# Antibody mutations against an AlpA family transcriptional regulator

A histidine sits midway along a charged, proline-rich loop of the target, an AlpA family transcriptional regulator from Pseudomonadota. The binder is an antibody Fv, with its heavy chain (HC) and light chain (LC) each numbered sequentially. Every structure and outcome here is a computed prediction, with no affinity measurement behind it.

Target: MQSQPVTLIRRVELQRRVGLSKSAIYDRLDPKSTRHDPSFPRPVSLGGGRAVGFLEHEVDAYIAALVEASRAAA

Starting Fv: VH: QVQLQQSGPGLVKPSGTLSLTCAVSGASISSLLIWSWVRQSPGRGLEWIGGINHNGNAIYSPSLKSRVTMSVDQPKNQFSLHLTSVTAADTAVYYCARLGGFKSYWGQGTLVTVSS VL: DIQLTQSPSSLSVSVGDRVTITCRASQAISKYLAWYQQKPGKAPKLLLYAAYYLHSGVPSRFSGSGSGTDFTLTISSLQPEDFATYYCQHTLGRSFFGGGTKVEIK

Structure prediction before any mutation:
């Protein structure tokens, strides 16, 4: 019966955490971009309007994978 | 729809070199995460062989490090595995994969048999 | 390097049973652990990441717990499609796997 908390963060906070500009984030999300990254956290609708959030635990997992990729050295 | 398509010979002679290639579609090899090779034989379960980033920098399993090389071909959107001096112990199904984060992607698997 | 020890190595169980599989890391790895399911002839399939979170499309009967060194995968009520081999994996650094746990029909 235990569950882990699910927290949504907004685009500005995502930018702060991954260190990417707004346009760089949308390049990762856009399937037509040369920088498209299907492993990048996908937006979740916040209802009603066009507002979106991102799952914090997906963002954290993505950042952990980035650290690993940057540490792959000979 | 990320797809990893493996190619390479399924039969290798002892003391020869095992060579496999993984073609990636639906994502760029230059997207920032690590590309991996994993193998599986009946006696050993899943064994991580190594991983390589888009710049060609690799980390290898210590048990295989002396015999393994990986490479990236960014123009072809592919990465490759070379394992030298093979013996019957290297007979396994080999997978390419994108591991880590909150998603994983796997190739179809290639049975490589080391036999005369 | 991190060593992962799974137990048990195999289980004989019936549909409807609660199944518990453990994975112990040789040193603390926080929550950087994934669980995979593999059926014969197929590539492994991600079940859980970051110790607790279900991958998309994974049924809620699967759950994960633990942090640090001791981790558990639980299947609350085993279904026929759950007979498979299960692996834990450390997801930061070298991506070593546990030895696997085969869950088979009694």
């Amino acid at each position: 019966m235990q569950s882990q908390p699910v927290t949504l963060i907004r685009r500005v906070e995502l930018q702060r955490r991954v260190g990417l500009s707004k346009s760089a984030i949308y390049d990762r999300l856009d399937p037509k971009s040369t920088r498209h990254d299907p492993s990048f956290p996908r937006p979740v609708s916040l209802g009603g309007g066009r507002a979106v959030g991102f799952l914090e635990h997906e963002v954290d997992a993505y950042i952990a994978a980035l650290v690993e990729a940057s540490r792959a050295a000979a | 729809q990320v797809q990893l398509q493996q190619s390479g010979p399924g039969l290798v002679k002892p003391s020869g070199t095992l060579s496999l290639t993984c073609a990636v579609s639906g994502a760029s090899i230059s997207s920032l995460l690590i590309w991996s090779w994993v193998r599986q034989s009946p006696g050993r379960g899943l064994e991580w062989i190594g991983g390589i980033n888009h710049n060609g920098n690799a980390i290898y399993s210590p048990s295989l490090k002396s015999r393994v090389t990986m490479s990236v071909d960014q123009p072809k959107n592919q990465f490759s595995l070379h394992l030298t001096s093979v013996t019957a112990a290297d007979t396994a199904v080999y997978y390419c994969a994108r591991l880590g984060g909150f998603k994983s992607y796997w190739g179809q698997g290639t049975l490589v048999t080391v036999s005369s | 390097d991190i060593q992962l020890t799974q137990s048990p190595s195999s289980l004989s169980v019936s549909v409807g049973d609660r199944v518990t599989i453990t994975c112990r890391a040789s040193q603390a790895i926080s929550k950087y652990l994934a669980w995979y399911q593999q059926k014969p002839g197929k590539a492994p399939k991600l079940l859980l990441y970051a110790a607790y979170y279900l991958h998309s499309g994974v049924p809620s009967r699967f759950s994960g717990s633990g942090s640090g060194t001791d981790f558990t995968l639980t299947i609350s009520s085993l279904q026929p499609e759950d007979f498979a081999t299960y692996y834990c994996q450390h997801t930061l650094g070298r991506s070593f796997f546990g030895g696997g746990t085969k869950v088979e029909i009694k």

Each mutant is built on and compared with the incumbent, the best design so far.

## HC p.Gly101Ser and p.Phe102Tyr

Both mutations add a hydroxyl to CDR-H3. The original residues have no assignable contacts, since the starting Fv cannot be placed reliably on the target. The mutant is a poorer predicted binder and is dropped. Its placement is also uncertain, so contacts offer no explanation.

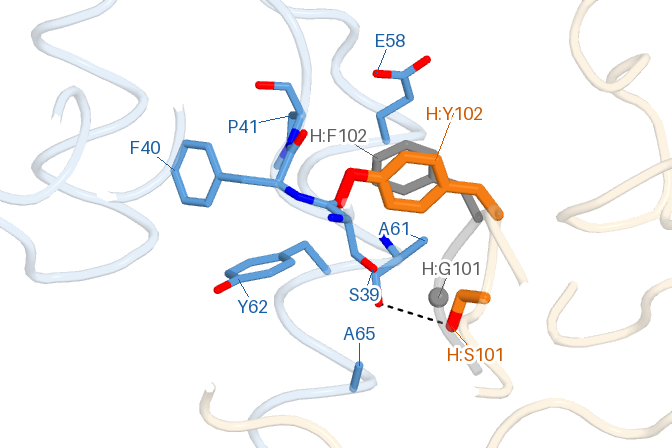
HC p.Gly101Ser and p.Phe102Tyr, with old side chains gray, new ones orange and target residues, including Phe40, Pro41 and Tyr62, blue. In every panel, a dashed line is a polar contact in that particular model; the text goes by what most predictions agree on, which may be fewer bonds.

## LC p.Tyr53Trp and p.Thr91Leu

CDR-L2 receives a larger ring and CDR-L3 a more hydrophobic side chain, at positions with no defined partners. The pair is computed to be favorable and is kept. The Fv now settles into a definite pose: LC Trp53 rests against target Gln4, Val6 and His57, while LC Leu91 grazes target Glu68. The broad indole may anchor the complex, though the two effects are not separated.

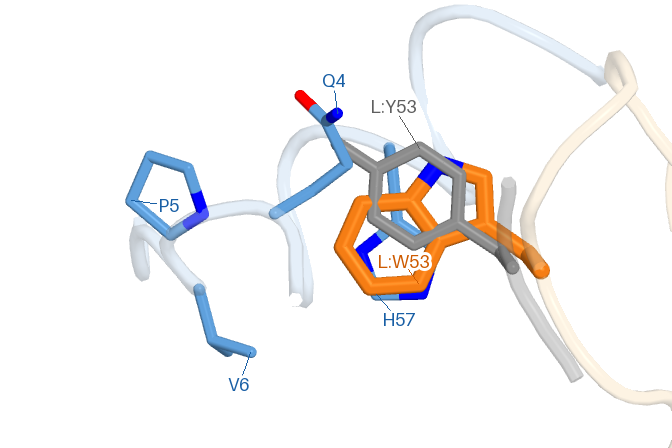
LC p.Tyr53Trp beside target Gln4, Val6 and His57.

## HC p.Gly26Ala and LC p.Gly93Arg

HC Gly26 lightly touches target His36, and LC Gly93 target Glu68. Predicted binding is essentially unchanged, and the incumbent stays. HC Ala26 skims target His36 and Pro38, and LC Arg93 makes a backbone hydrogen bond to target Glu68. Lost LC packing on target Met1 and Gln4 may offset that bond.

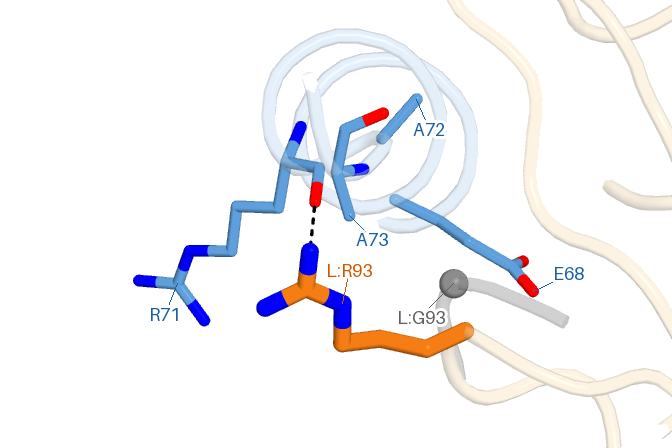
LC p.Gly93Arg near target Glu68, Arg71 and Ala72.

## HC p.Gly101Pro and LC p.Leu92Ser

HC Gly101 only brushes target Ala61 and Ala65, as LC Leu92 does target Glu68. This mutant is a better predicted binder and becomes the incumbent. HC Pro101 packs against target Ala61, Tyr62 and Ala65, and LC Leu91 gains target Ala64 and Ala65, although HC Asn57 and Phe102 lose some packing. LC Ser92 remains marginal. Proline plausibly stiffens CDR-H3 and fills space over the target's alanine-rich helix, while the smaller serine may make room for its neighbor.

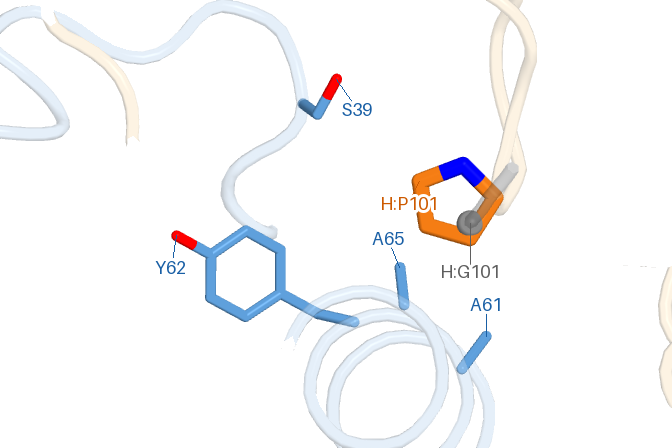
HC p.Gly101Pro with target Ala61, Tyr62 and Ala65.

## LC p.Tyr52Leu and p.Leu54Phe

In CDR-L2, Tyr52 lies against target Gln4, and Leu54 just reaches target Gln2. The change is computed to be strongly unfavorable and is discarded. No dependable pose remains, so the cause is unclear, though reshaping both neighbors of LC Trp53 could unseat it.

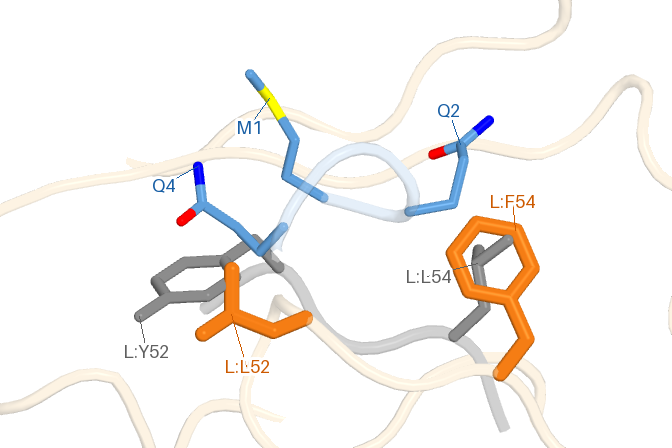
LC p.Tyr52Leu and p.Leu54Phe beside target Met1, Gln2 and Gln4.

## HC p.Ala27Ser

Ala27, in CDR-H1, contacts target Pro38. Serine gives a better predicted binder and is carried forward. It keeps that contact and both packs against and hydrogen-bonds to target His36, which loses a backbone bond from HC Gly26. A small hydroxyl seems well suited to the histidine ring.

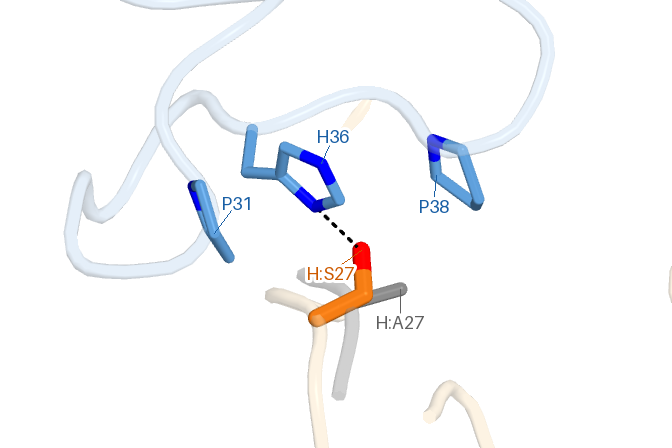
HC p.Ala27Ser with target Pro31, His36 and Pro38.

## HC p.Ser27Asn

An amide replaces the serine that engages target His36 and Pro38. The result is a much poorer predicted binder, so serine stays. HC Asn27 retains only target Pro38, and the hydrogen bond from HC Arg98 to target Ser39 also disappears. Polarity alone appears insufficient; the longer side chain probably fits the loop badly.

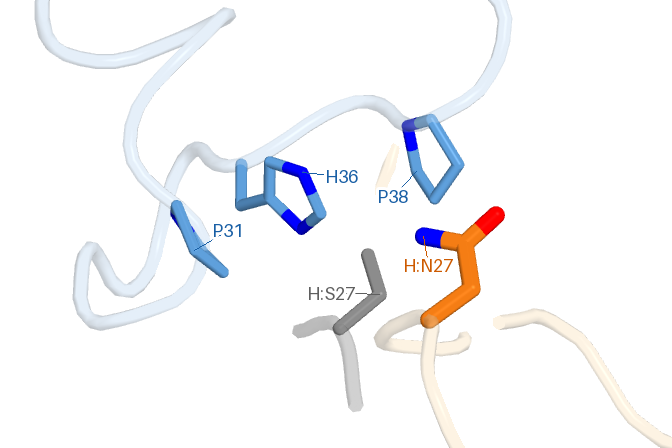
HC p.Ser27Asn with target Pro31, His36 and Pro38.

## LC p.Trp53Tyr and p.Leu91Thr

These reversions replace LC Trp53, which touches target Gln4, Val6 and His57, and LC Leu91, which covers target Ala64 and Ala65. Together they are computed to be highly unfavorable, and neither is kept. The tyrosine misses target Val6, and the threonine scarcely reaches target Ala65. Thinner hydrophobic contact at two patches is the likely cost.

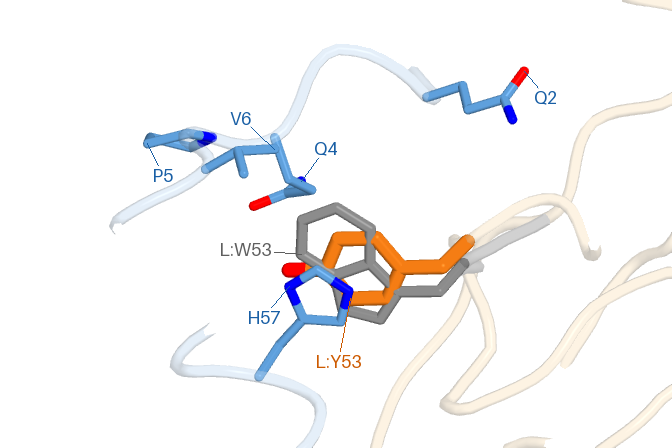
LC p.Trp53Tyr beside target Gln4, Val6 and His57.

## HC p.Ile34Phe

Ile34 of CDR-H1 makes glancing contact with target Ala69. The mutation is computed to be favorable and joins the incumbent. HC Phe34 lies across target Ala69 and Ala72. Alanines leave a helix face flat, and the ring probably covers surface that isoleucine cannot reach.

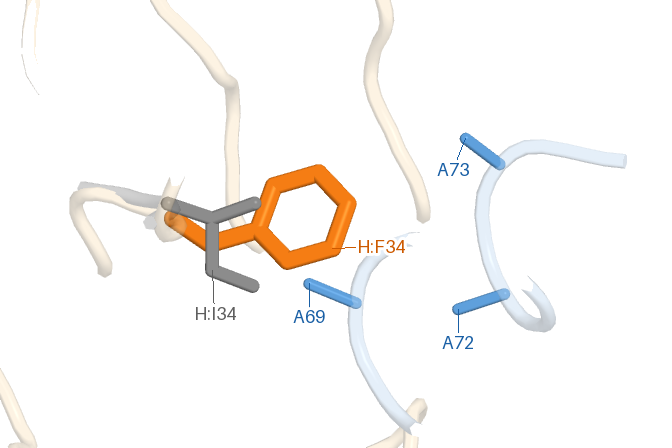
HC p.Ile34Phe near target Ala69, Ala72 and Ala73.

## LC p.Trp53Tyr and p.Ser92Leu

LC Trp53 spans target Gln4, Val6 and His57, while LC Ser92 grazes target Glu68. This combination is a poorer predicted binder and is set aside. Tyrosine again loses target Val6. LC Leu92 packs against target Ala64, Ala65 and Glu68, but LC Leu91 gives up those alanines, suggesting that the two leucines compete for one surface.

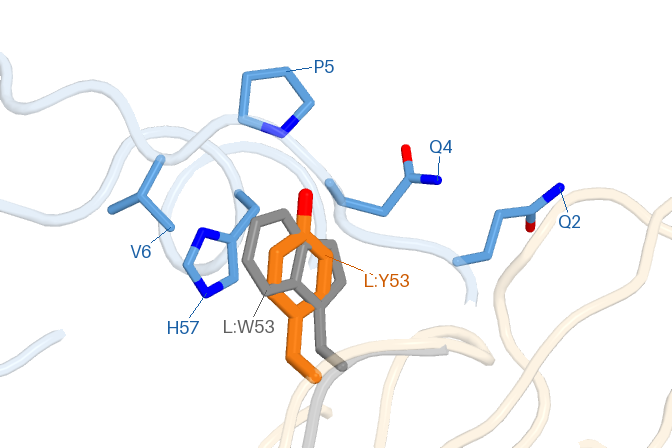
LC p.Trp53Tyr with target Gln4, Pro5, Val6 and His57.

## HC p.Leu33Ile and LC p.Tyr32Asp

Both residues face the target helix: HC Leu33 meets its Tyr62, Ala65 and Leu66, and LC Tyr32 its Asp60, Ala61 and Ala64. A far poorer predicted binder results, and the incumbent holds. The isoleucine loses target Ala65, and the aspartate merely brushes target Ala64. Altered branching, loss of the ring and a negative charge near target Asp60 could all contribute.

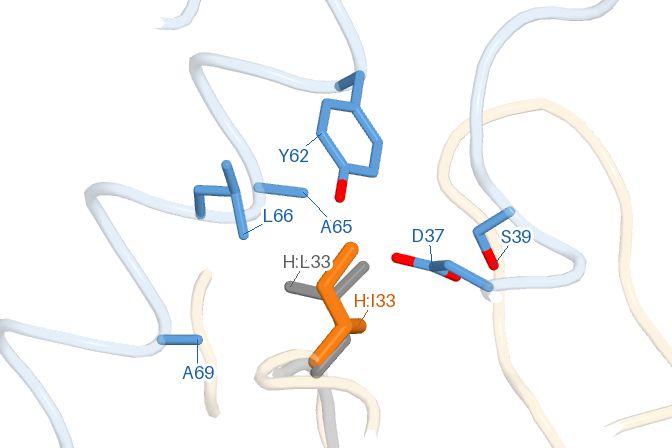
HC p.Leu33Ile among target Tyr62, Ala65 and Leu66.

## HC p.Gly26Ser and p.Arg98Gln

HC Gly26 skims target Pro31 and His36. Arg98, in CDR-H3, forms a salt bridge with target Asp37 and a hydrogen bond to target Ser39. The pair is computed to be about neutral and is not adopted. HC Ser26 stays peripheral, and HC Gln98 keeps only the hydrogen bond. Either the salt bridge adds little, or new bonds from HC Ser30 and Lys103 to the target backbone may compensate.

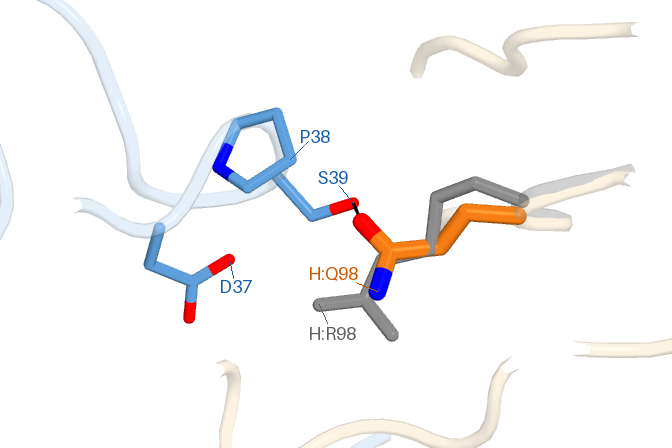
HC p.Arg98Gln beside target Asp37, Pro38 and Ser39.

## HC p.Phe34Ile and p.Phe102Tyr

HC Phe34 covers target Ala69 and Ala72, and HC Phe102 sits against target Ser39, Pro41 and Glu58. Replacing both is computed to be strongly unfavorable, so the phenylalanines remain. The mutant has no reliable pose to inspect. It undoes an earlier gain at position 34, and the added hydroxyl at 102 may be hard to accommodate.

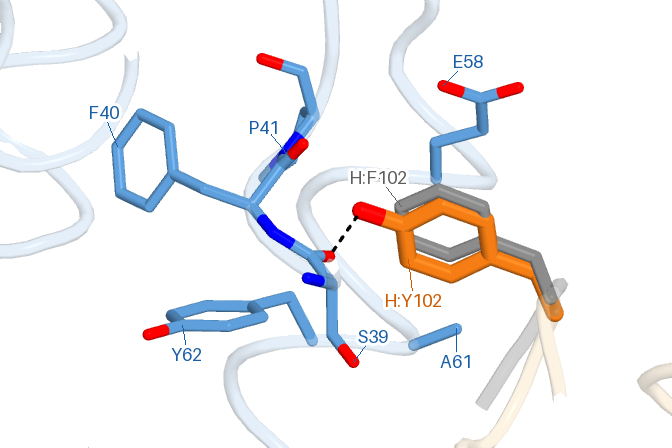
HC p.Phe102Tyr among target Ser39, Pro41 and Glu58.

## HC p.Ser28His and p.Ile59Val

Ser28 in CDR-H1 touches target Thr34 and hydrogen-bonds to its backbone, while Ile59 in CDR-H2 contacts target Ala72. The mutant is a better predicted binder, and both mutations are retained. HC His28 bonds to the backbone of target Ser33 and packs along target Ser33 and Thr34, and HC Val59 keeps target Ala72. Wider coverage of the loop is a plausible reason, but neither mutation is tested alone.

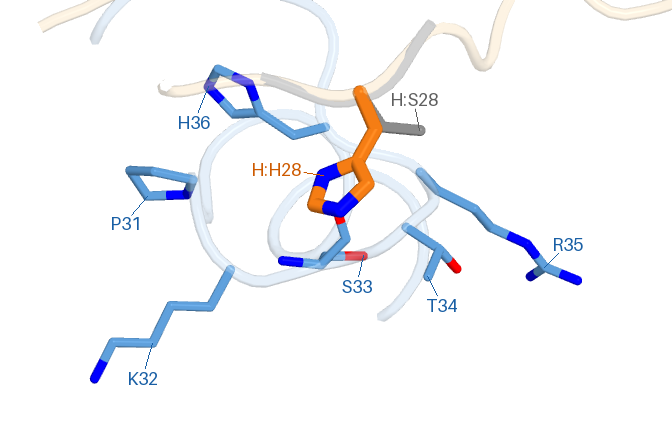
HC p.Ser28His near target Ser33, Thr34 and His36.

## HC p.Ser31Arg

Ser31 of CDR-H1 hydrogen-bonds to target Asp37. Arginine makes a much poorer predicted binder and is rejected. It finds no stable partner, and HC His28 and Ser30 each lose a bond to the target backbone. Despite its complementary charge, it is probably too long for this close approach.

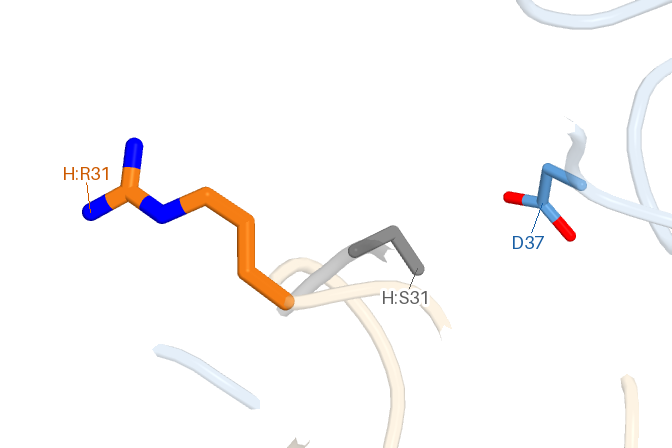
HC p.Ser31Arg with target Asp37.

## LC p.Tyr52Ser

LC Tyr52 rests on target Gln4. Predicted binding is roughly level after the swap, and tyrosine is retained. LC Ser52 makes backbone and side-chain hydrogen bonds to the same glutamine, apparently an even trade for ring packing.

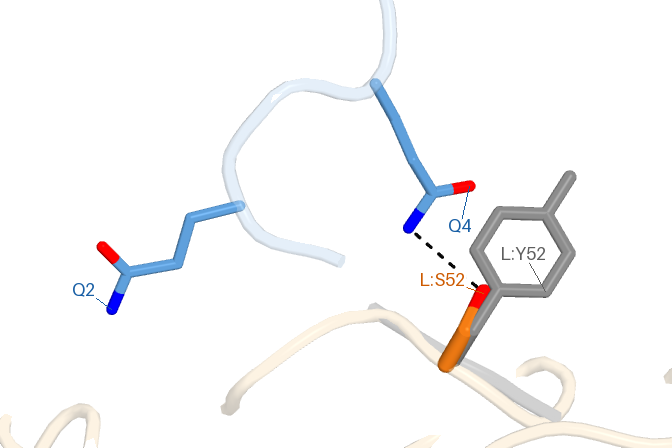
LC p.Tyr52Ser beside target Gln2 and Gln4.

## The resulting design

The best design carries HC p.Ala27Ser, p.Ser28His, p.Ile34Phe, p.Ile59Val and p.Gly101Pro, with LC p.Tyr53Trp, p.Thr91Leu and p.Leu92Ser. It is a far better predicted binder than the starting Fv, and its interface is modelled with confidence.

Final Fv: VH: QVQLQQSGPGLVKPSGTLSLTCAVSGSHISSLLFWSWVRQSPGRGLEWIGGINHNGNAVYSPSLKSRVTMSVDQPKNQFSLHLTSVTAADTAVYYCARLGPFKSYWGQGTLVTVSS VL: DIQLTQSPSSLSVSVGDRVTITCRASQAISKYLAWYQQKPGKAPKLLLYAAYWLHSGVPSRFSGSGSGTDFTLTISSLQPEDFATYYCQHLSGRSFFGGGTKVEIK

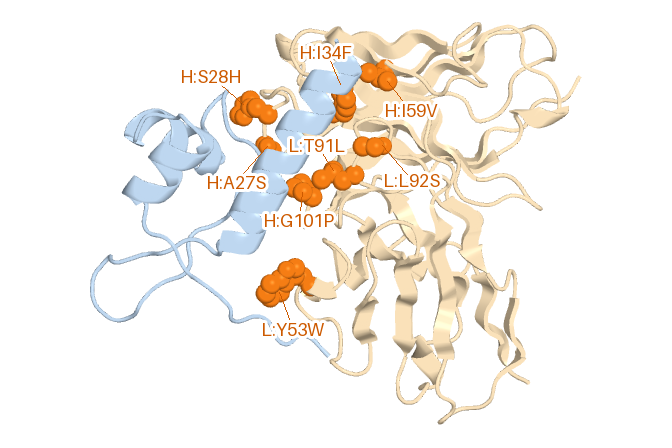
The whole complex, with the target pale blue, the binder pale orange and side chains that differ from the start as orange spheres.

## What this target wants

Along the target helix from Ala61 to Ala72, the predictions favor hydrophobic side chains that cover small residues: HC Leu33, Phe34 and Pro101, with LC Tyr32 and Leu91. Of these, only Phe34 is supported by a single mutation. HC Phe102 packs nearby against target Pro41 and Glu58. Across target Val6 and His57, they favor a large aromatic, LC Trp53, although it always changes alongside another residue.

At the target loop from Ser33 to Ser39, they favor closely fitted hydrogen bonds: small serines at HC 27 and 31 for target His36 and Asp37, with HC His28 and Ser30 engaging the backbone and HC Arg98 reaching target Ser39.

They disfavor the longer side chains tried at HC 27 and 31, and combinations that reduce helix packing, put tyrosine at HC 102 or alter both neighbors of LC Trp53. Charge matching alone brings no predicted gain here, and size and fit appear to be the better guides.